Engineer: The target is the DNA-binding transcriptional regulator Cro: MKTQDAIDYFKTKAALAKAFTPPLTRGAITHWANDGHLPRGRAFELQLITKGKLKVDLSVYETEHPKTAA
The starting nanobody, numbered sequentially along its chain, is: EVQLVESGGGLVQPGGSLRLSCAASGGTISNWIIGWFRQAPGKEREFVAAIRVVDSITAYADSVKGRFTISADNSKNTAYLQMNSLKPEDTAVYYCAKLSDDGWGDWGQGTLVTVSS

Predicted complex (target, then binder):
Amino acid sequence: MKTQDAIDYFKTKAALAKAFTPPLTRGAITHWANDGHLPRGRAFELQLITKGKLKVDLSVYETEHPKTAA
Amino acid sequence: EVQLVESGGGLVQPGGSLRLSCAASGGTISNWIIGWFRQAPGKEREFVAAIRVVDSITAYADSVKGRFTISADNSKNTAYLQMNSLKPEDTAVYYCAKLSDDGWGDWGQGTLVTVSS
């Protein structure tokens, strides 16, 4: 999921930050905007709360496998 | 440490129902996103359902919509998967997981659901 697509969906960085649980800051969103994509778990959270309107883009993550804690 | 333990699996006839439980320890589920996945023999694990517990926002795989319902009970620190109208193709080991920044983790051991005449 490209960070800018998430920002565009929610209209502002502030609105995007508030969609997460617990809410994040605009600074965190700015950091991800510089990276170009969200952390994988945050992307899944947005896919959930947008009912699939935002989708996890596997092309930016190389592999999409749940990790098991060791 | 976070631990998730699945239970409620078993043998059921087609058209039957089961309720799976995902009991959590090492934290409270109120701010978590919990998901159910399943893996049939020889197949990759597939997403079934997820819930953001704080506001009960849910999502389902197309193959289970209208038949399965995910829920959570904060007082019991447990998530549930109600499975109705079960079909043989629902036969799998069912796993629950917690979502973190790195993706799905803290997997349970799994509970086997067999749907067979």
């Amino acid at each position: 999921m490209k960070t800018q697509d998430a920002i565009d969906y929610f209209k502002t960085k502030a609105a995007l930050a508030k969609a997460f649980t617990p809410p994040l800051t605009r600074g965190a969103i700015t950091h991800w905007a510089n990276d170009g994509h969200l952390p994988r778990g945050r992307a899944f959270e947005l896919q959930l709360i947008t009912k699939g309107k935002l989708k996890v883009d596997l092309s930016v993550y190389e592999t999409e496998h749940p990790k098991t804690a060791a | 440490e976070v631990q998730l333990v699945e239970s409620g699996g078993g043998l059921v006839q087609p058209g039957g129902s089961l309720r799976l439980s995902c009991a959590a320890s090492g934290g409270t589920i109120s701010n978590w996103i919990i998901g159910w996945f399943r893996q049939a023999p020889g197949k990759e694990r597939e997403f079934v359902a997820a819930i953001r517990v704080v506001d009960s926002i849910t999502a389902y795989a197309d193959s289970v919509k209208g038949r399965f319902t995910i829920s959570a009970d904060n007082s019991k620190n447990t998530a549930y998967l109600q499975m109705n109208s079960l079909k043989p193709e629902d036969t799998a080991v069912y796993y629950c997981a917690k979502l973190s920044d790195d993706g799905w983790g803290d997997w349970g051991q799994g509970t086997l659901v067999t749907v067979s005449s």

Analyst: All structures and binding outcomes here are computed, with nothing measured in a laboratory.

Engineer: The first trial combines T58D in CDR2 and D101I in CDR3. T58 grazes target L48 and K51, while D101 has a salt bridge to target R42 and a backbone hydrogen bond to G41.

Analyst: The pair ranks higher and becomes the baseline. D58 forms a salt bridge and a backbone hydrogen bond with target K51. I101 keeps the G41 bond and trades its salt bridge for nonpolar contact with target P39. Either swap could be responsible.

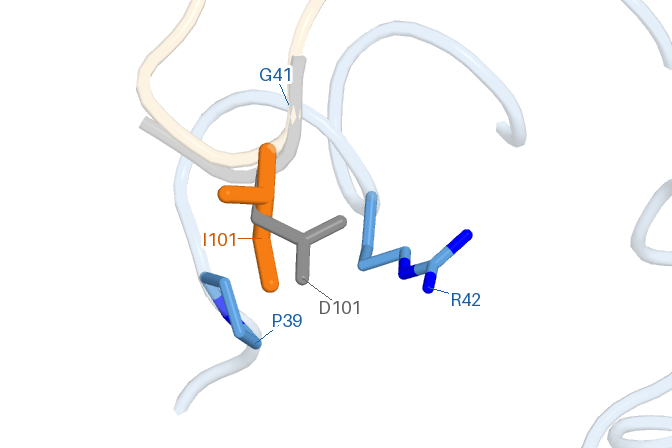
D101I beside target P39, G41 and R42, with the old side chain gray, the new one orange and target residues blue. In every panel, a dashed line is a polar contact in that particular model; the description keeps to bonds found in a majority of the models.

Engineer: What about D58T with W104D? D58 pairs with target K51, and W104, in CDR3, rests against target F44 and A70.

Analyst: Predicted affinity falls sharply, and the binder has no reliable placement. Losing a charge pair and an aromatic contact together is probably too much.

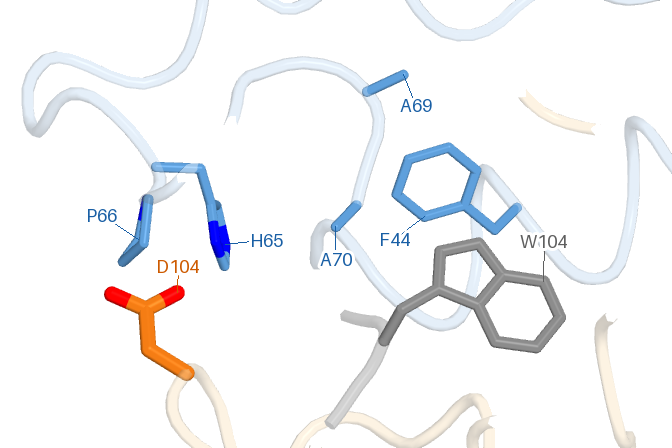
W104D laid onto the baseline pose, near target F44, P66 and A70.

Engineer: Next are S100D and G103M in CDR3. S100 brushes target G41, and G103 lightly contacts R40, G41 and F44.

Analyst: This scores below the baseline. Neither new side chain makes much contact. Binder F47 and A50 gain contact with target F44, but binder L99 loses target E45, so the loop may sit less well.

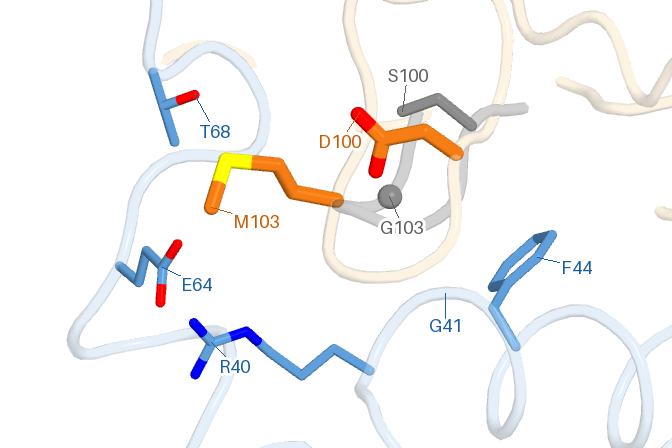
G103M and S100D near target R40, G41 and F44.

Engineer: And R52T alone? This CDR2 arginine hydrogen-bonds to target T21 and the A19 backbone, leans on T21, and forms a salt bridge with E45.

Analyst: The design ranks far lower, with no dependable pose. Threonine is short and neutral, so it presumably cannot link the target's T21 loop to E45 on a helix as arginine does.

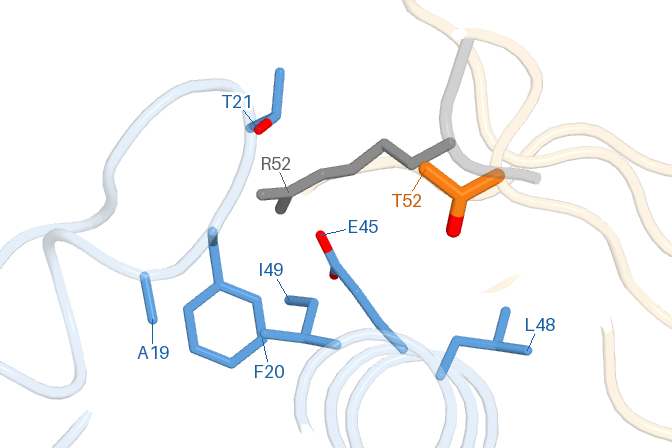
R52T among target A19, T21 and E45.

Engineer: How do I57M and G103Y fare? I57, in CDR2, lies against target L48 and I49, while G103 skims R40, G41 and F44.

Analyst: The modelled interaction gets much weaker, and the binding position is uncertain. Methionine may fit the hydrophobic patch poorly, or tyrosine may crowd a turn that suits glycine.

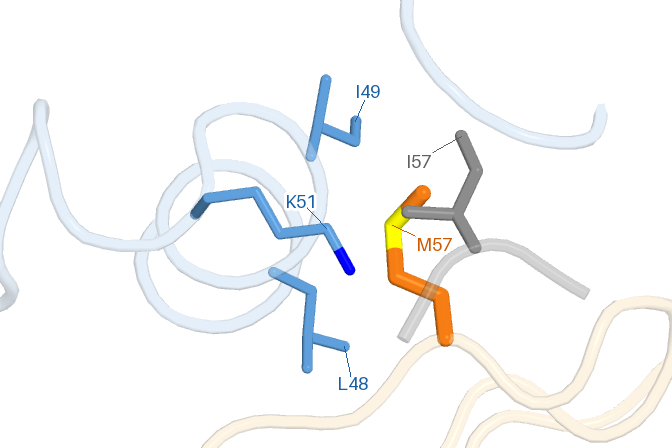
I57M beside target L48, I49 and K51.

Engineer: Take A59D with W104M. A59, in CDR2, just reaches target L48 and K51, and W104 contacts F44 and A70.

Analyst: They score far below the baseline, without a trustworthy pose. Methionine lacks tryptophan's broad ring, and aspartate would put charge beside target L48. Either could be costly.

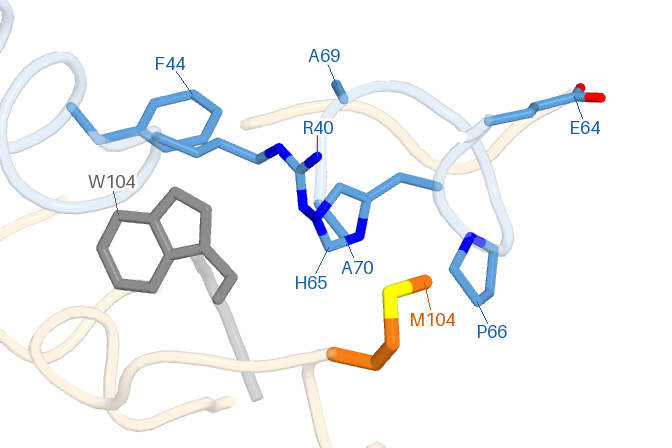
W104M laid onto the baseline pose, near target F44, P66 and A70.

Engineer: What does D102E do? In CDR3, D102 has a backbone hydrogen bond with target R40.

Analyst: Predicted affinity rises, making this the new baseline. E102 only grazes target R40 and G41, while binder A59 settles against target L48 and K51. The longer acid may let the binder sit differently, but its own contacts do not explain the gain.

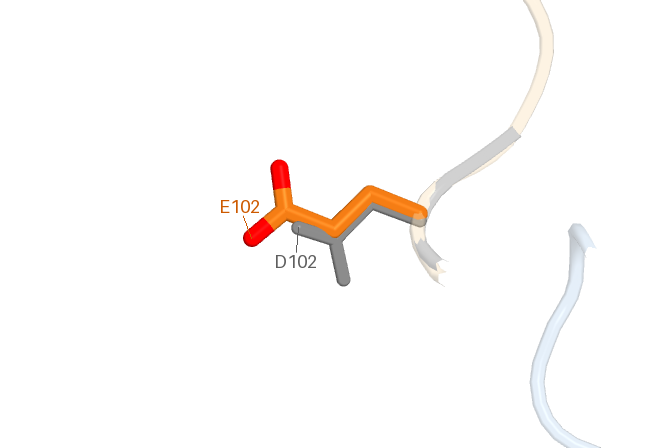
D102E, with no target residue close enough to be drawn.

Engineer: Now L99K and E102A. L99, in CDR3, nestles against target G41, F44 and E45, and E102 is at the edge of R40 and G41.

Analyst: The result ranks much lower, and no convincing pose emerges. Burying lysine's charge against target F44 could be expensive even with E45 nearby, though the lost glutamate may matter too.

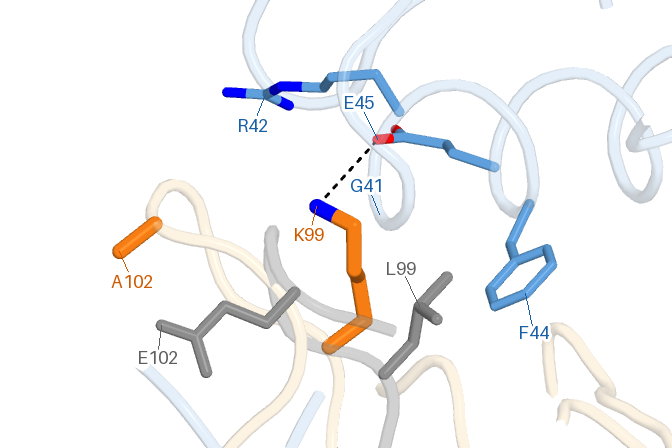
L99K and E102A with target G41, R42, F44 and E45.

Engineer: Suppose A50K comes with D58T. A50, in CDR2, makes faint contact with target L48, and D58 holds target K51.

Analyst: Predicted affinity falls steeply, and the complex cannot be placed with confidence. A long, charged side chain probably fits badly beside target L48, and threonine cannot supply the salt bridge.

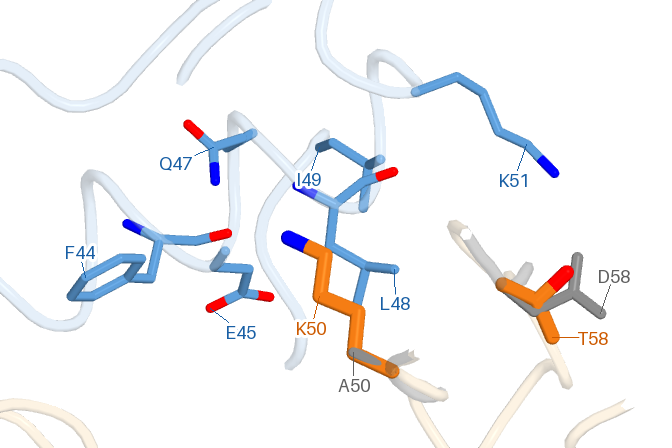
A50K and D58T laid onto the baseline pose, near target F44, L48 and K51.

Engineer: What of A59F plus G103P? A59 now sits against target L48 and K51, while G103 has light contact with R40, G41 and F44.

Analyst: This scores well below the baseline, and the pose shifts. F59 reaches target Q47, L48, K51, G52 and L58, and P103 meets target Y61. Binder R52 gains target I49, but binder I33, I57 and L99 lose L48, I49 and E45 respectively. The ring or the rigid proline may pull the binder off its central contacts.

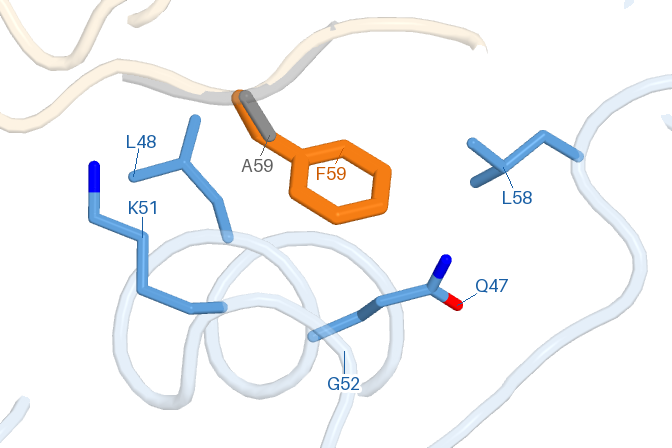
A59F with the old binder laid onto the new pose, among target Q47, L48, K51, G52 and L58.

Engineer: How about S100A by itself? The serine only brushes target G41.

Analyst: It ranks lower. Alanine brushes G41 too, and binder R52 gains target I49, but binder A59 loses its hold on target L48 and K51. The hydroxyl may help shape CDR3, since direct contacts offer little explanation.

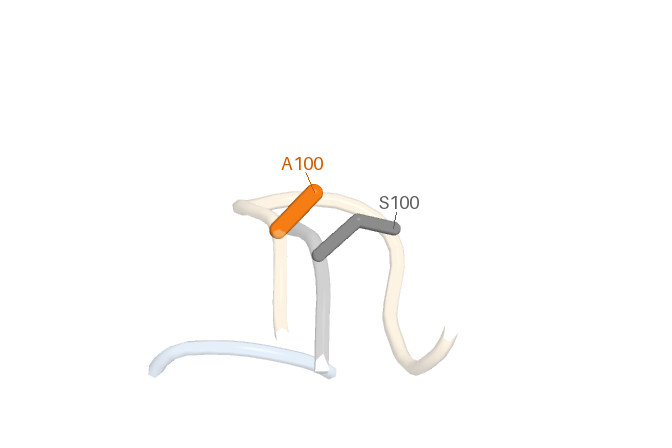
S100A, with no target residue near enough to show.

Engineer: Consider R52K and I57V. R52 engages target A19, T21 and E45, and I57 lies against I49.

Analyst: The modelled interaction gets far weaker. K52 retains target T21 and E45 but loses the A19 backbone bond, and V57 contacts L48 in place of I49. Binder V54 and A59 also lose their packing. Lysine may be unable to reproduce arginine's spread of hydrogen bonds, although the swaps are not separated.

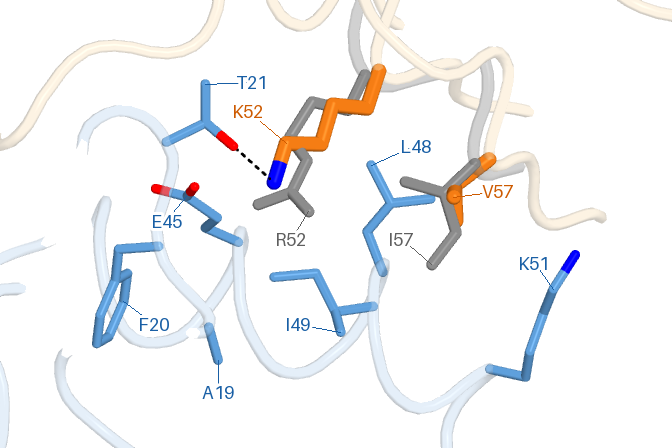
R52K and I57V near target A19, T21, E45, L48 and I49.

Engineer: Then D58T with I101G? D58 pairs with target K51, while I101 covers target P39 and bonds to the G41 backbone.

Analyst: Predicted affinity falls. Both backbone bonds survive, but the K51 salt bridge and P39 contact go. Binder A59 loosens from target L48 and K51, while binder R52 gains I49. The backbone bonds alone seem insufficient to hold the baseline's level.

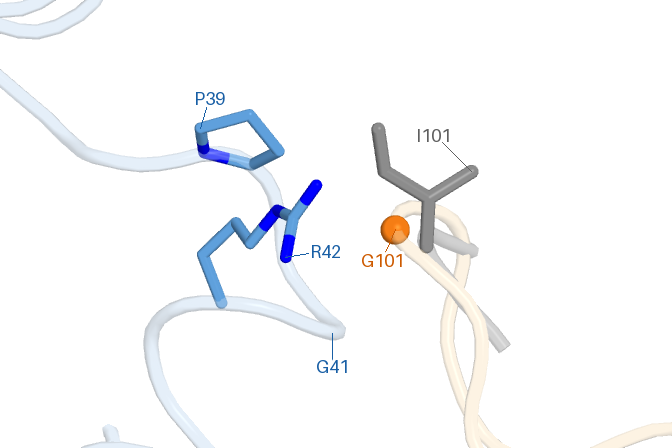
I101G beside target P39, G41 and R42.

Engineer: Another trial has I33Y and I101V. I33, in CDR1, contacts target E45 and L48, and I101 meets P39 and G41.

Analyst: It ranks far below the baseline. Y33 keeps its neighbors and adds a hydrogen bond to target E45, but binder R52 loses its E45 salt bridge, and both R52 and V54 lose packing against target T21. V101 keeps G41 but misses P39. Tyrosine may displace the arginine, though the shorter valine could share the blame.

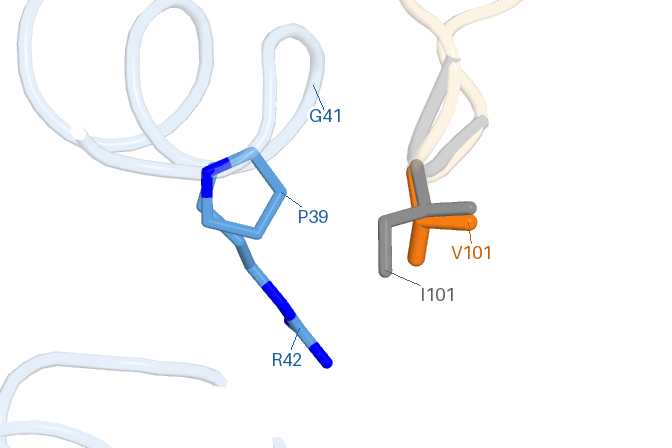
I101V near target P39, G41 and R42.

Engineer: What happens with I57V and I101L? I57 rests on target I49, and I101 has its P39 contact and G41 bond.

Analyst: Predicted affinity is essentially unchanged, so the baseline stays. V57 keeps target I49, and L101 keeps P39 and G41 while also touching R42. Both sites appear to tolerate these similar hydrophobic residues, which points toward R52K as the problem in the earlier pairing with I57V.

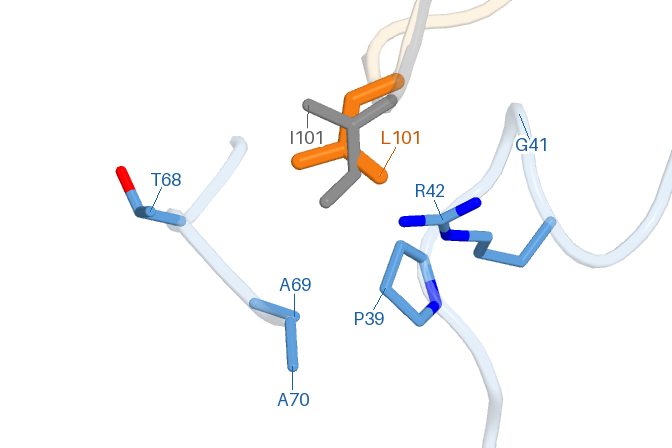
I101L with target P39, G41 and R42.

Engineer: And D58T with I101D, restoring both starting residues? Again, D58 holds target K51, and I101 meets P39 and G41.

Analyst: The modelled interaction gets much weaker. T58 keeps only the backbone bond to K51, and binder A59 loses its packing. D101 gives up target P39 but forms a salt bridge with R42 and backbone bonds with R40 and G41. Glycine at 101 costs less alongside the same D58T, so aspartate seems a poor fit, perhaps because shedding its water outweighs those bonds.

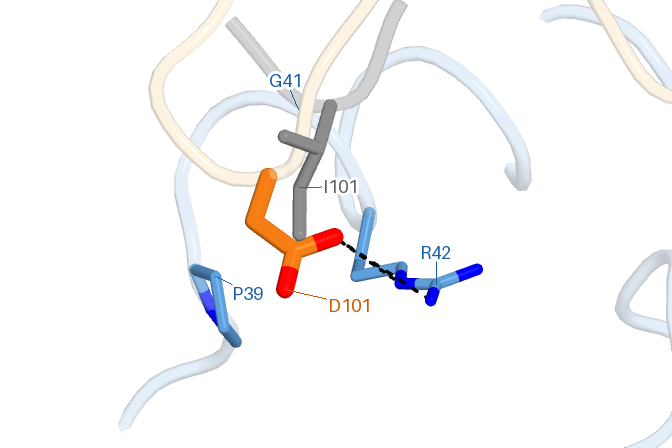
I101D next to target P39, G41 and R42.

Engineer: What about A50S and A59G? A50 grazes target L48, and A59 lies against L48 and K51.

Analyst: The pair scores above the baseline and replaces it. S50 still grazes target L48, G59 only skims L48 and K51, and binder I33 loses L48. Small residues may ease the approach to this helix, but the contacts do not account for the gain or single out either swap.

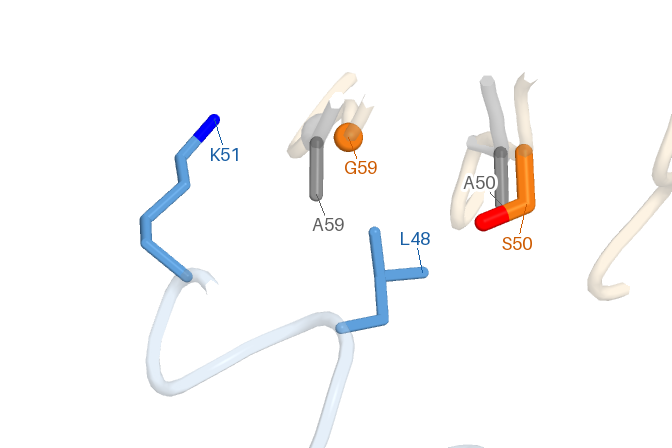
A59G and A50S near target L48 and K51.

Engineer: Take S50L with S100Y. These serines make only light contact, with target L48 and G41 respectively.

Analyst: The design ranks far lower and has no reliable pose. Both swaps add bulk where there is probably little room.

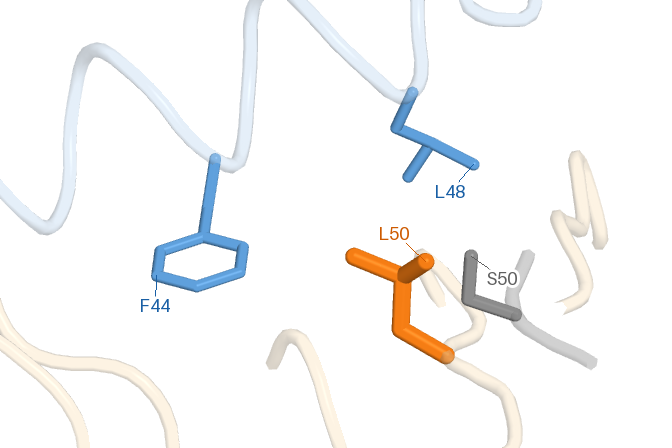
S50L beside target F44 and L48.

Engineer: Which design comes out best, and what does this target want?

Analyst: The best carries A50S, T58D, A59G, D101I and D102E: EVQLVESGGGLVQPGGSLRLSCAASGGTISNWIIGWFRQAPGKEREFVASIRVVDSIDGYADSVKGRFTISADNSKNTAYLQMNSLKPEDTAVYYCAKLSIEGWGDWGQGTLVTVSS
It ranks far above the start, and its predicted interface is moderately confident.

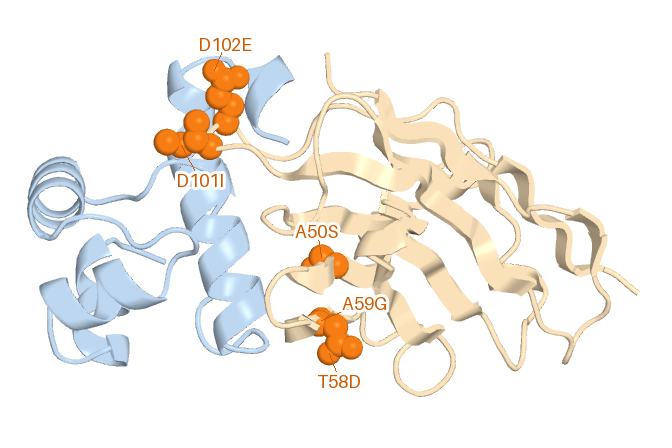
The final complex, with the target pale blue, the binder pale orange and side chains that differ from the start as orange spheres.

Analyst: The predictions favor arginine at binder 52, linking target A19, T21 and E45, and aspartate at 58, facing target K51. Around these they favor hydrophobic side chains: binder I33 against target E45, V54 against T21, isoleucine or valine at 57 against I49, and L99 and W104 against F44. Binder 101 suits isoleucine or leucine, which reach target P39 while the backbone bonds to G41. Glutamate is preferred to aspartate at binder 102, which in the final design has a backbone bond with target R40.

They also favor small residues at binder 50, 59, 100 and 103, with serine ahead of alanine at 100. Avoid bulk or charge at those sites, replacing R52 or W104, and polar additions that come at the expense of existing contacts. Most swaps come in pairs, so the clearest evidence for individual positions concerns binder 52, 100, 101 and 102.